Target, a DUF2066 domain-containing protein from unclassified Betaproteobacteria: MTALRPSALRLNRWAWLLALLAFAALAEERTLDLGDGAPIRYEVLSPASPGSAADTARRMLALLADGNIDDAAALSNAPPRRRQVLRDYMDAVGEAEFRRVFAQYASPPNRLVAEVVIGERHLLVWDLADAGHRLAGQYFVLAGEGFLLDDAPSAERARLQRVLGAYRQGRIKP

Starting design, a 68-residue helical minibinder: MSDEELEKKVFEYANRVIKDIREGKISDKYLEEIEKYVKLLKPFADEGFVVRAILEKLEEIIEEARKK

Structure prediction before any mutation:
């Protein structure tokens, strides 16, 4: 029998226990040792986290598939540079090709398989089913209440690039 | 070289190739050079969707040129 006004302590205990179990299943600390320096410590998060860098990635791909370079570039921590890169690509291949390519990247067979964290920077690892299941990365940084595409160099992004390389070489698994 | 410098250089190269093809300035030797460039940079294609898209476009250009 649900109490007519359920006890907040009972509901809070079960919700709290379920959250702890979900957190333990969703987060994992790992170490990558390449033998050429200090080991790289990173965390792997479940790709099911709402409001995450994946939301920014999905919004960016949708805007690019619509040909909306300006709004997509605004999702970067370096909008003028990102805008110029995207404009130059669209000018080179034409709007129809630009939109088709990014709609393809956003298609359901391509899926997020890992989210890797070092500090405030996140790497999203994508399984590109339409490209022989090759793994692709996107880099994001926490900025205020959300994530931006990380167009700025940092030690954390350099370490994330080495982690992506290890995924692509099969040295580590998602 | 930083990822920003890599994207810029790959993109400038692709623009030059596309312009050269539009102007009819393509040869078997040039196609070999483009293919070597793509092969060299393919390991970096999956560090960002823009670099990947550029390299895939260059591969399409090579294949279309060879169907003639």
């Amino acid at each position: 029998m649900t109490a007519l006004r359920p006890s907040a302590l009972r509901l809070n205990r079960w919700a709290w226990l379920l959250a702890l179990l979900a957190f333990a299943a969703l987060a994992e600390e790992r170490t990558l040792d390449l033998g050429d320096g200090a080991p790289i410590r990173y965390e792997v998060l479940s790709p099911a986290s709402p409001g995450s860098a994946a939301d920014t990635a999905r919004r960016m791909l949708a805007l690019l598939a619509d040909g909306n370079i300006d709004d997509a570039a605004a999702l970067s921590n370096a909008p003028p540079r990102r805008r110029q890169v995207l404009r130059d690509y669209m000018d080179a291949v034409g709007e129809a090709e630009f939109r088709r390519v990014f709609a393809q990247y956003a298609s359901p067979p391509n899926r997020l398989v890992a989210e890797v964290v070092i500090g405030e920077r996140h790497l999203l690892v994508w399984d590109l089913a339409d490209a022989g299941h090759r793994l692709a990365g996107q880099y994001f940084v926490l900025a205020g209440e959300g994530f931006l595409l990380d167009d700025a160099p940092s030690a954390e992004r350099a370490r994330l690039q080495r982690v992506l390389g290890a995924y692509r070489q099969g040295r580590i698994k998602p | 070289m930083s990822d920003e410098e890599l994207e810029k250089k790959v993109f400038e190269y692709a623009n030059r190739v596309i312009k050269d093809i539009r102007e009819g300035k393509i040869s078997d030797k040039y196609l070999e050079e483009i293919e070597k460039y793509v092969k060299l940079l393919k390991p970096f294609a999956d560090e960002g969707f823009v670099v990947r898209a550029i390299l895939e476009k260059l591969e399409e250009i090579i294949e279309e040129a060879r169907k003639k």

The site on the target combines a largely hydrophobic helical surface (Val85, Tyr89, Ala92, Phe102, Tyr105) with a strand running from Leu135 to Tyr139, flanked by Arg134 and Arg168. Every structure and binding effect here is computed, not measured. Each mutant is made from the template, meaning the best design so far, and its changes carry forward only if it becomes the new template.

Ile18→Leu/Asp46→Leu/Phe49→Ala, compared with the starting design, produces looser predicted binding. The binder gives up a loop charge and an aromatic ring in helix 3, but neither design docks reliably, so contacts cannot explain the difference.

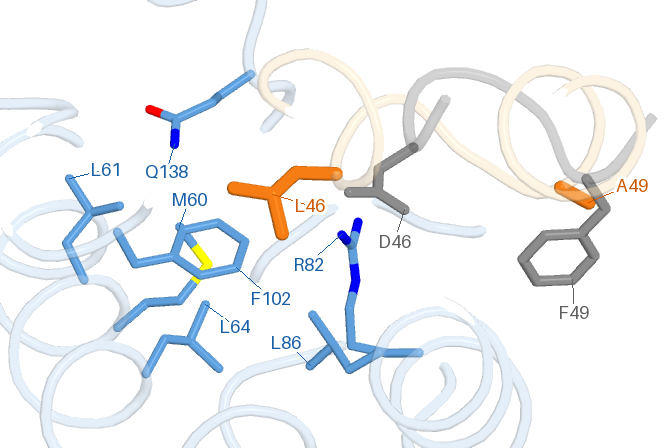
Asp46→Leu/Phe49→Ala near target Leu61, Phe102 and Gln138, with the old binder overlaid on the new pose, old side chains gray, new ones orange and target residues blue. These views use one predicted model apiece and draw its polar contacts as dashes; some don't hold up in repeat predictions, and the text doesn't count them.

For Tyr13→Lys/Asp46→Glu/Phe49→Leu, the affinity prediction is a large improvement, making this the template. A well-defined complex now appears. In the binder's loop, Glu46 makes a backbone hydrogen bond to target Tyr139 and rests against Leu164 and Arg168. Binder Leu49 sits against target Tyr105 and Gln138, while binder Lys13 has no lasting contact. The longer acid and smaller hydrophobe plausibly fit better, though no change is isolated.

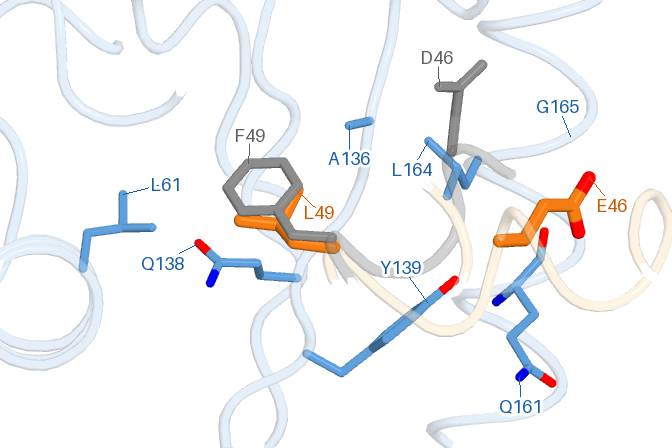
Phe49→Leu/Asp46→Glu beside target Gln138, Tyr139 and Leu164.

With Phe11→Met/Arg16→Lys/Lys68→Gln, predicted affinity is greatly diminished, and the binder no longer docks convincingly. None of these positions steadily touches the target in the template, so the cause may be indirect, perhaps involving helix 1.

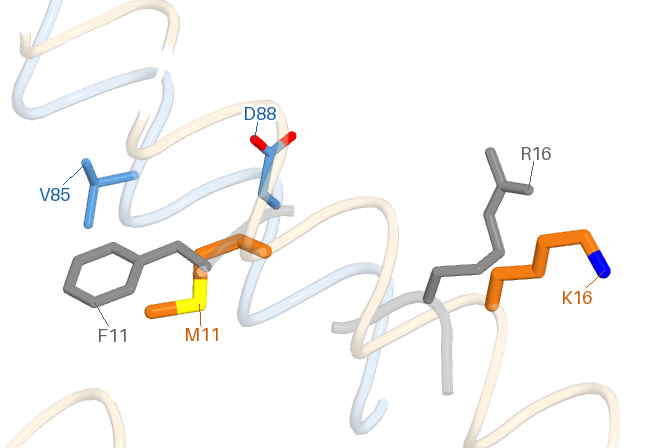
Phe11→Met/Arg16→Lys overlaid on the template's pose, near target Val85 and Asp88.

The mutant Ser2→Thr/Arg16→Lys/Lys29→Glu is predicted to bind far more weakly than the template. These positions have no persistent target contact before or after, leaving the loss unexplained. Arg16→Lys is shared with the previous mutant, which makes it a suspect without proving anything.

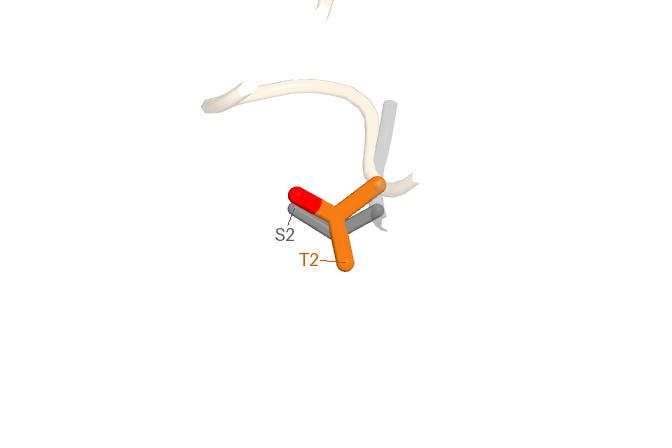
Ser2→Thr, with the old binder overlaid on the new pose and no target residue close enough to draw.

The binder is next changed by Glu46→Asp/Arg52→Gln, and what follows is a severe impairment of modelled binding. Arg52 in helix 3 lies against target Leu128, Arg134 and Ala136 and hydrogen-bonds to the backbone of Arg134 and Leu135. Glutamine only grazes that region. Binder Asp46 keeps the backbone bond to target Tyr139 but loses Arg168. Both replacements are shorter, so lost reach is a likely explanation.

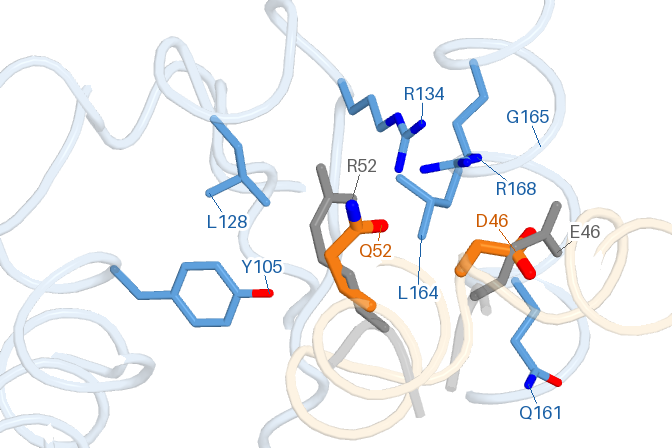
Arg52→Gln/Glu46→Asp among target Leu128, Arg134, Leu164 and Arg168.

Glu56→Ile/Glu59→Leu is expected to leave the binder holding the target far less tightly. In the template's helix 3, Glu56 hydrogen-bonds to target Tyr105, while Glu59 has no steady partner. An isoleucine side chain cannot make that bond, which may be partly why the mutant has no dependable placement.

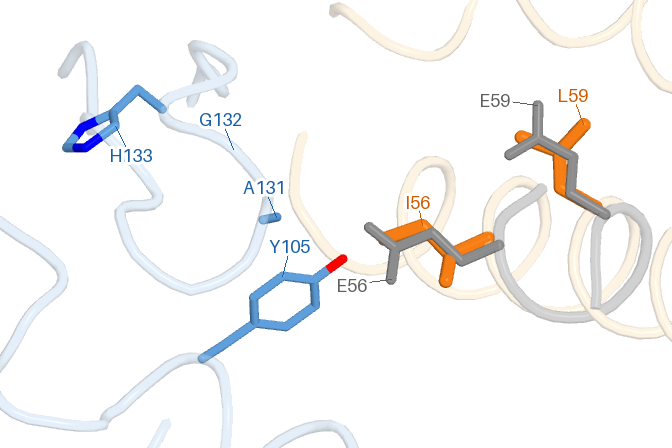
Glu56→Ile/Glu59→Leu near target Tyr105, Ala131 and His133.

Glu47→Asp/Val50→Thr produces looser computed binding than the template. Loop residue 47 keeps its hydrogen bond to target Gln161. Binder Val50 touches target Val85 and Tyr89, whereas threonine retains only Tyr89, and its hydroxyl probably suits this greasy patch poorly. Binder Glu12 also ends up near target Asp88, a possible repulsion.

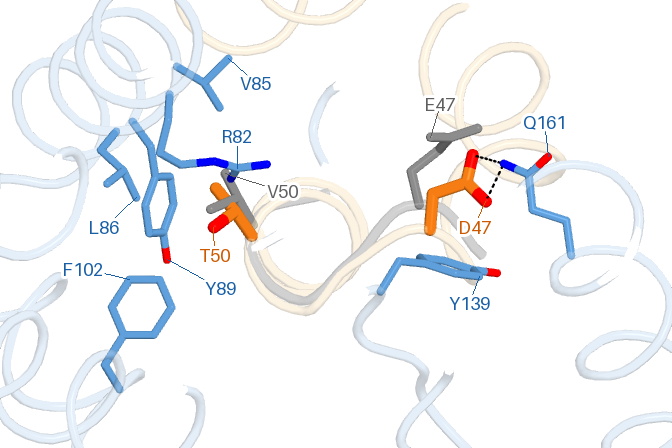
Val50→Thr/Glu47→Asp with target Val85, Tyr89 and Gln161.

For Ser2→Thr/Asn15→Asp/Glu46→Lys, the affinity prediction is a steep decline, with no reliable complex. In the template, Asn15 touches target Ala92, and Glu46 touches target Leu164 and Arg168. Lysine would bring a positive charge toward that arginine, and aspartate perhaps a negative one toward target Asp91. Either mismatch could contribute.

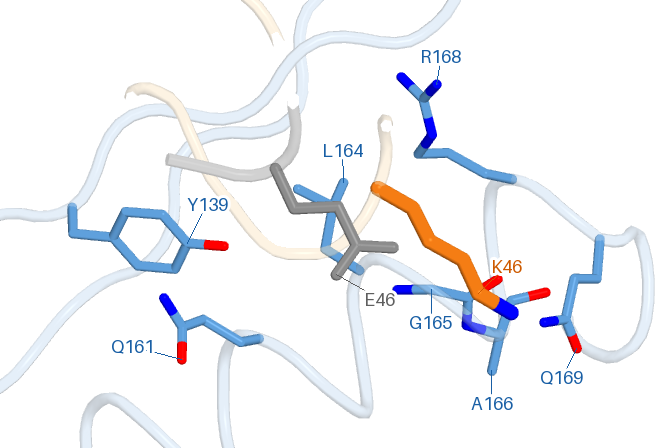
Glu46→Lys overlaid on the template's pose, near target Tyr139, Leu164 and Arg168.

With Val50→Ile/Arg52→Met, modelled affinity is sharply diminished. Ile50 adds target Leu86 and Phe102 to its neighbors, but Met52 only skims the surface and loses arginine's hydrogen bonds to the target backbone. Those bonds seem to matter more than relieving the like-charge pairing of binder Arg52 with target Arg168, although the bulkier isoleucine could carry its own cost.

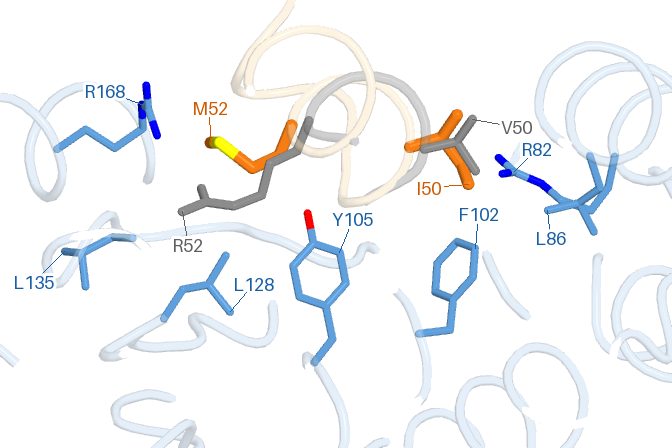
Arg52→Met/Val50→Ile among target Leu86, Phe102, Leu135 and Arg168.

The mutant Glu46→Tyr/Arg52→Lys is predicted to bind much more weakly, and cannot be placed with confidence. Tyrosine removes the acid beside target Arg168. Lysine keeps the charge at 52 but lacks arginine's branched group of hydrogen-bond donors, so it may be unable to engage the backbone of both target Arg134 and Leu135.

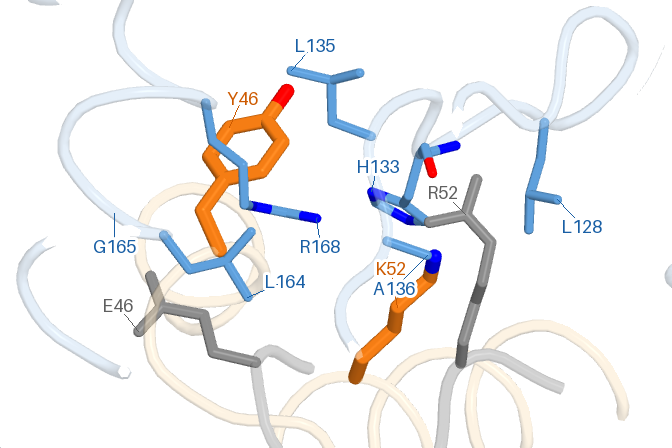
Arg52→Lys/Glu46→Tyr overlaid on the template's pose, near target Leu135, Leu164 and Arg168.

Changing the binder by Lys19→Gln/Leu49→Phe/Glu56→Asp greatly impairs predicted binding. In helix 1, Gln19 loses lysine's salt bridge to target Asp91. The other two changes gain contacts: Phe49 adds target Leu61, Trp126 and Ala136, and Asp56 keeps the bond to target Tyr105 while pairing with Arg134. The lost salt bridge or crowding by the ring could be responsible. Either way, extra contacts do not guarantee a better design.

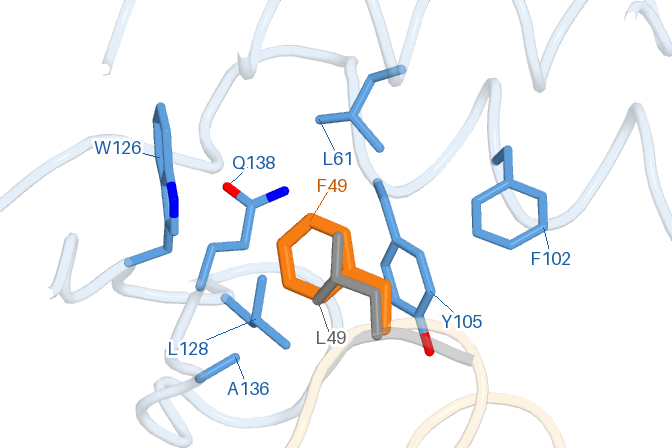
Leu49→Phe among target Leu61, Tyr105, Trp126 and Gln138.

Ile18→Ser/Arg52→Met/Glu56→Met is expected to leave the binder with a much looser grip, and no credible complex emerges. Serine shrinks the helix 1 side chain that rests on target Ala92. The methionines cannot replace the hydrogen bonds from binder Arg52 to the target backbone and from binder Glu56 to target Tyr105. Any of these losses could contribute.

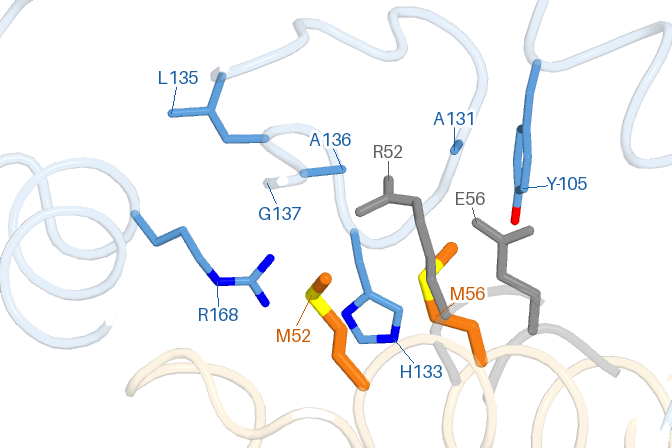
Arg52→Met/Glu56→Met overlaid on the template's pose, near target Tyr105, Leu135 and Ala136.

Val17→Leu/Ile21→Val produces tighter predicted binding and becomes the template. Neither helix 1 position has a steady target contact before or after, so adjusted packing within the binder is one possible reason. Elsewhere in the new model, binder Glu46 and Glu59 form salt bridges with target Arg168 and Arg134 respectively, and binder Val50 reaches target Phe102. Binder Glu47 loses its hydrogen bond to target Gln161.

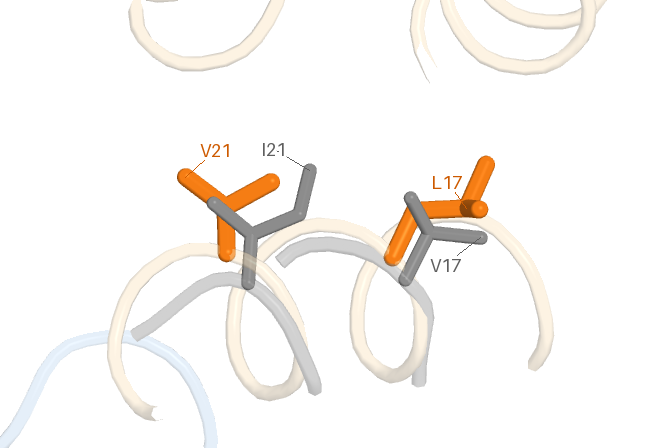
Val17→Leu/Ile21→Val, with no target residue close enough to draw.

For Glu47→Tyr/Val50→Ile/Glu59→Leu, the affinity prediction is a decline from the new template. Tyr47 settles against target Gln161 and Ile50 adds target Leu86, but Leu59 gives up the salt bridge to target Arg134. Binder Arg52 also loses its bond to that arginine's backbone, and binder Glu56 its bond to target Tyr105. The added packing apparently fails to make up for these polar contacts.

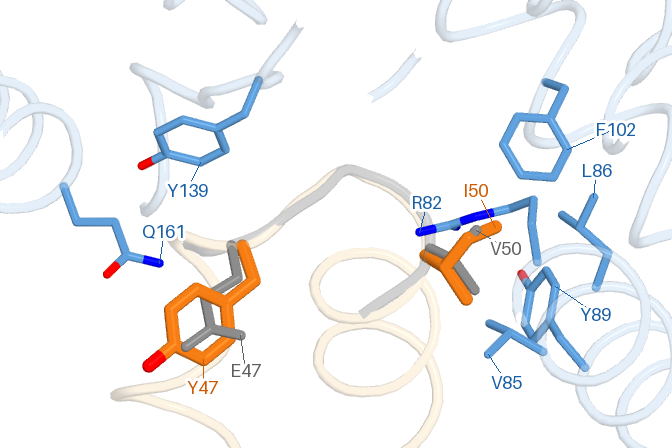
Val50→Ile/Glu47→Tyr with target Leu86, Tyr89, Phe102 and Gln161.

With Asn15→Asp/Glu47→Gly/Leu49→Phe, computed affinity is greatly diminished, and the docking becomes uncertain. Glu47 only brushes the target in the template, but glycine could make the loop too flexible. Asp15 and Phe49 each appear in an earlier mutant that fares badly, which casts suspicion on both without isolating either.

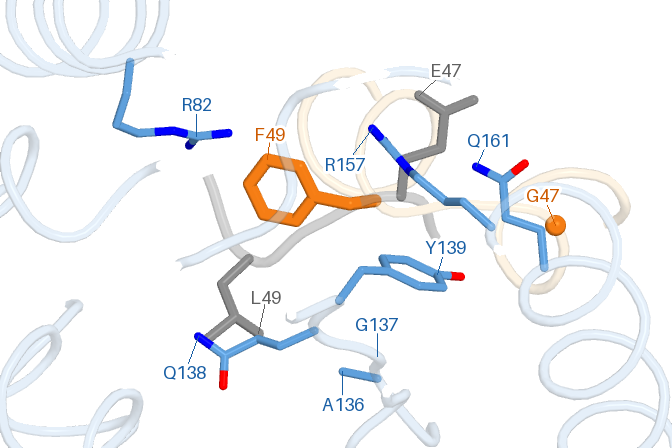
Leu49→Phe/Glu47→Gly overlaid on the template's pose, near target Gln138, Tyr139 and Gln161.

The mutant Glu47→Gln/Lys68→Gln is predicted to bind about as strongly as the template, which stays as it is. Gln47 lightly touches target Tyr139 and Gln161, much as glutamate does, and the binder's terminal residue 68 has no lasting partner in either form. Neither charge seems essential.

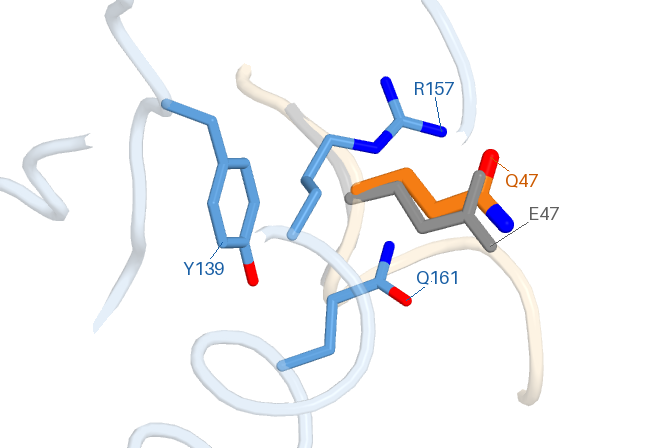
Glu47→Gln beside target Tyr139, Arg157 and Gln161.

The best design overall carries Tyr13→Lys/Val17→Leu/Ile21→Val/Asp46→Glu/Phe49→Leu. It is predicted to bind far better than the starting design, with a confidently modelled interface.

Final sequence: MSDEELEKKVFEKANRLIKDVREGKISDKYLEEIEKYVKLLKPFAEEGLVVRAILEKLEEIIEEARKK

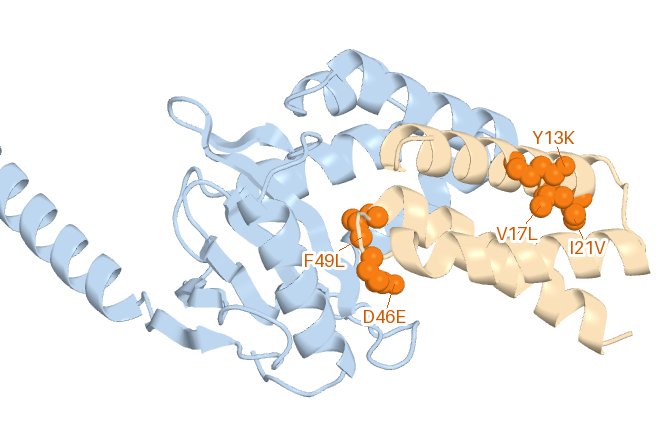
The whole final complex, with the target pale blue, the binder pale orange and the side chains that differ from the start as orange spheres.

Against this target, the predictions favor an interface carried by the binder's helix 3 and the loop before it. They favor glutamate at 46 to reach target Arg168, and arginine at 52 to bond with the backbone of target Arg134 and Leu135. Modest hydrophobes suit the middle: leucine at 49 against target Tyr105 and Gln138, and valine at 50 against target Val85, Tyr89 and Phe102. Binder Ala53 and Ile54 also cover that Tyr89.

Around this core, the models favor a hydrogen-bond acceptor at 56 for target Tyr105, an acid at 59 for target Arg134, a hydrophobe at 18 for target Ala92 and Val93, and lysine at 19 for target Asp91. They disfavor replacing binder Arg52, even with lysine, shortening or removing the acid at 46, putting phenylalanine at 49, making 50 polar or bulkier, and trading the acids at 56 and 59 for hydrophobes. Every mutant combines several changes, so each of these preferences remains an inference.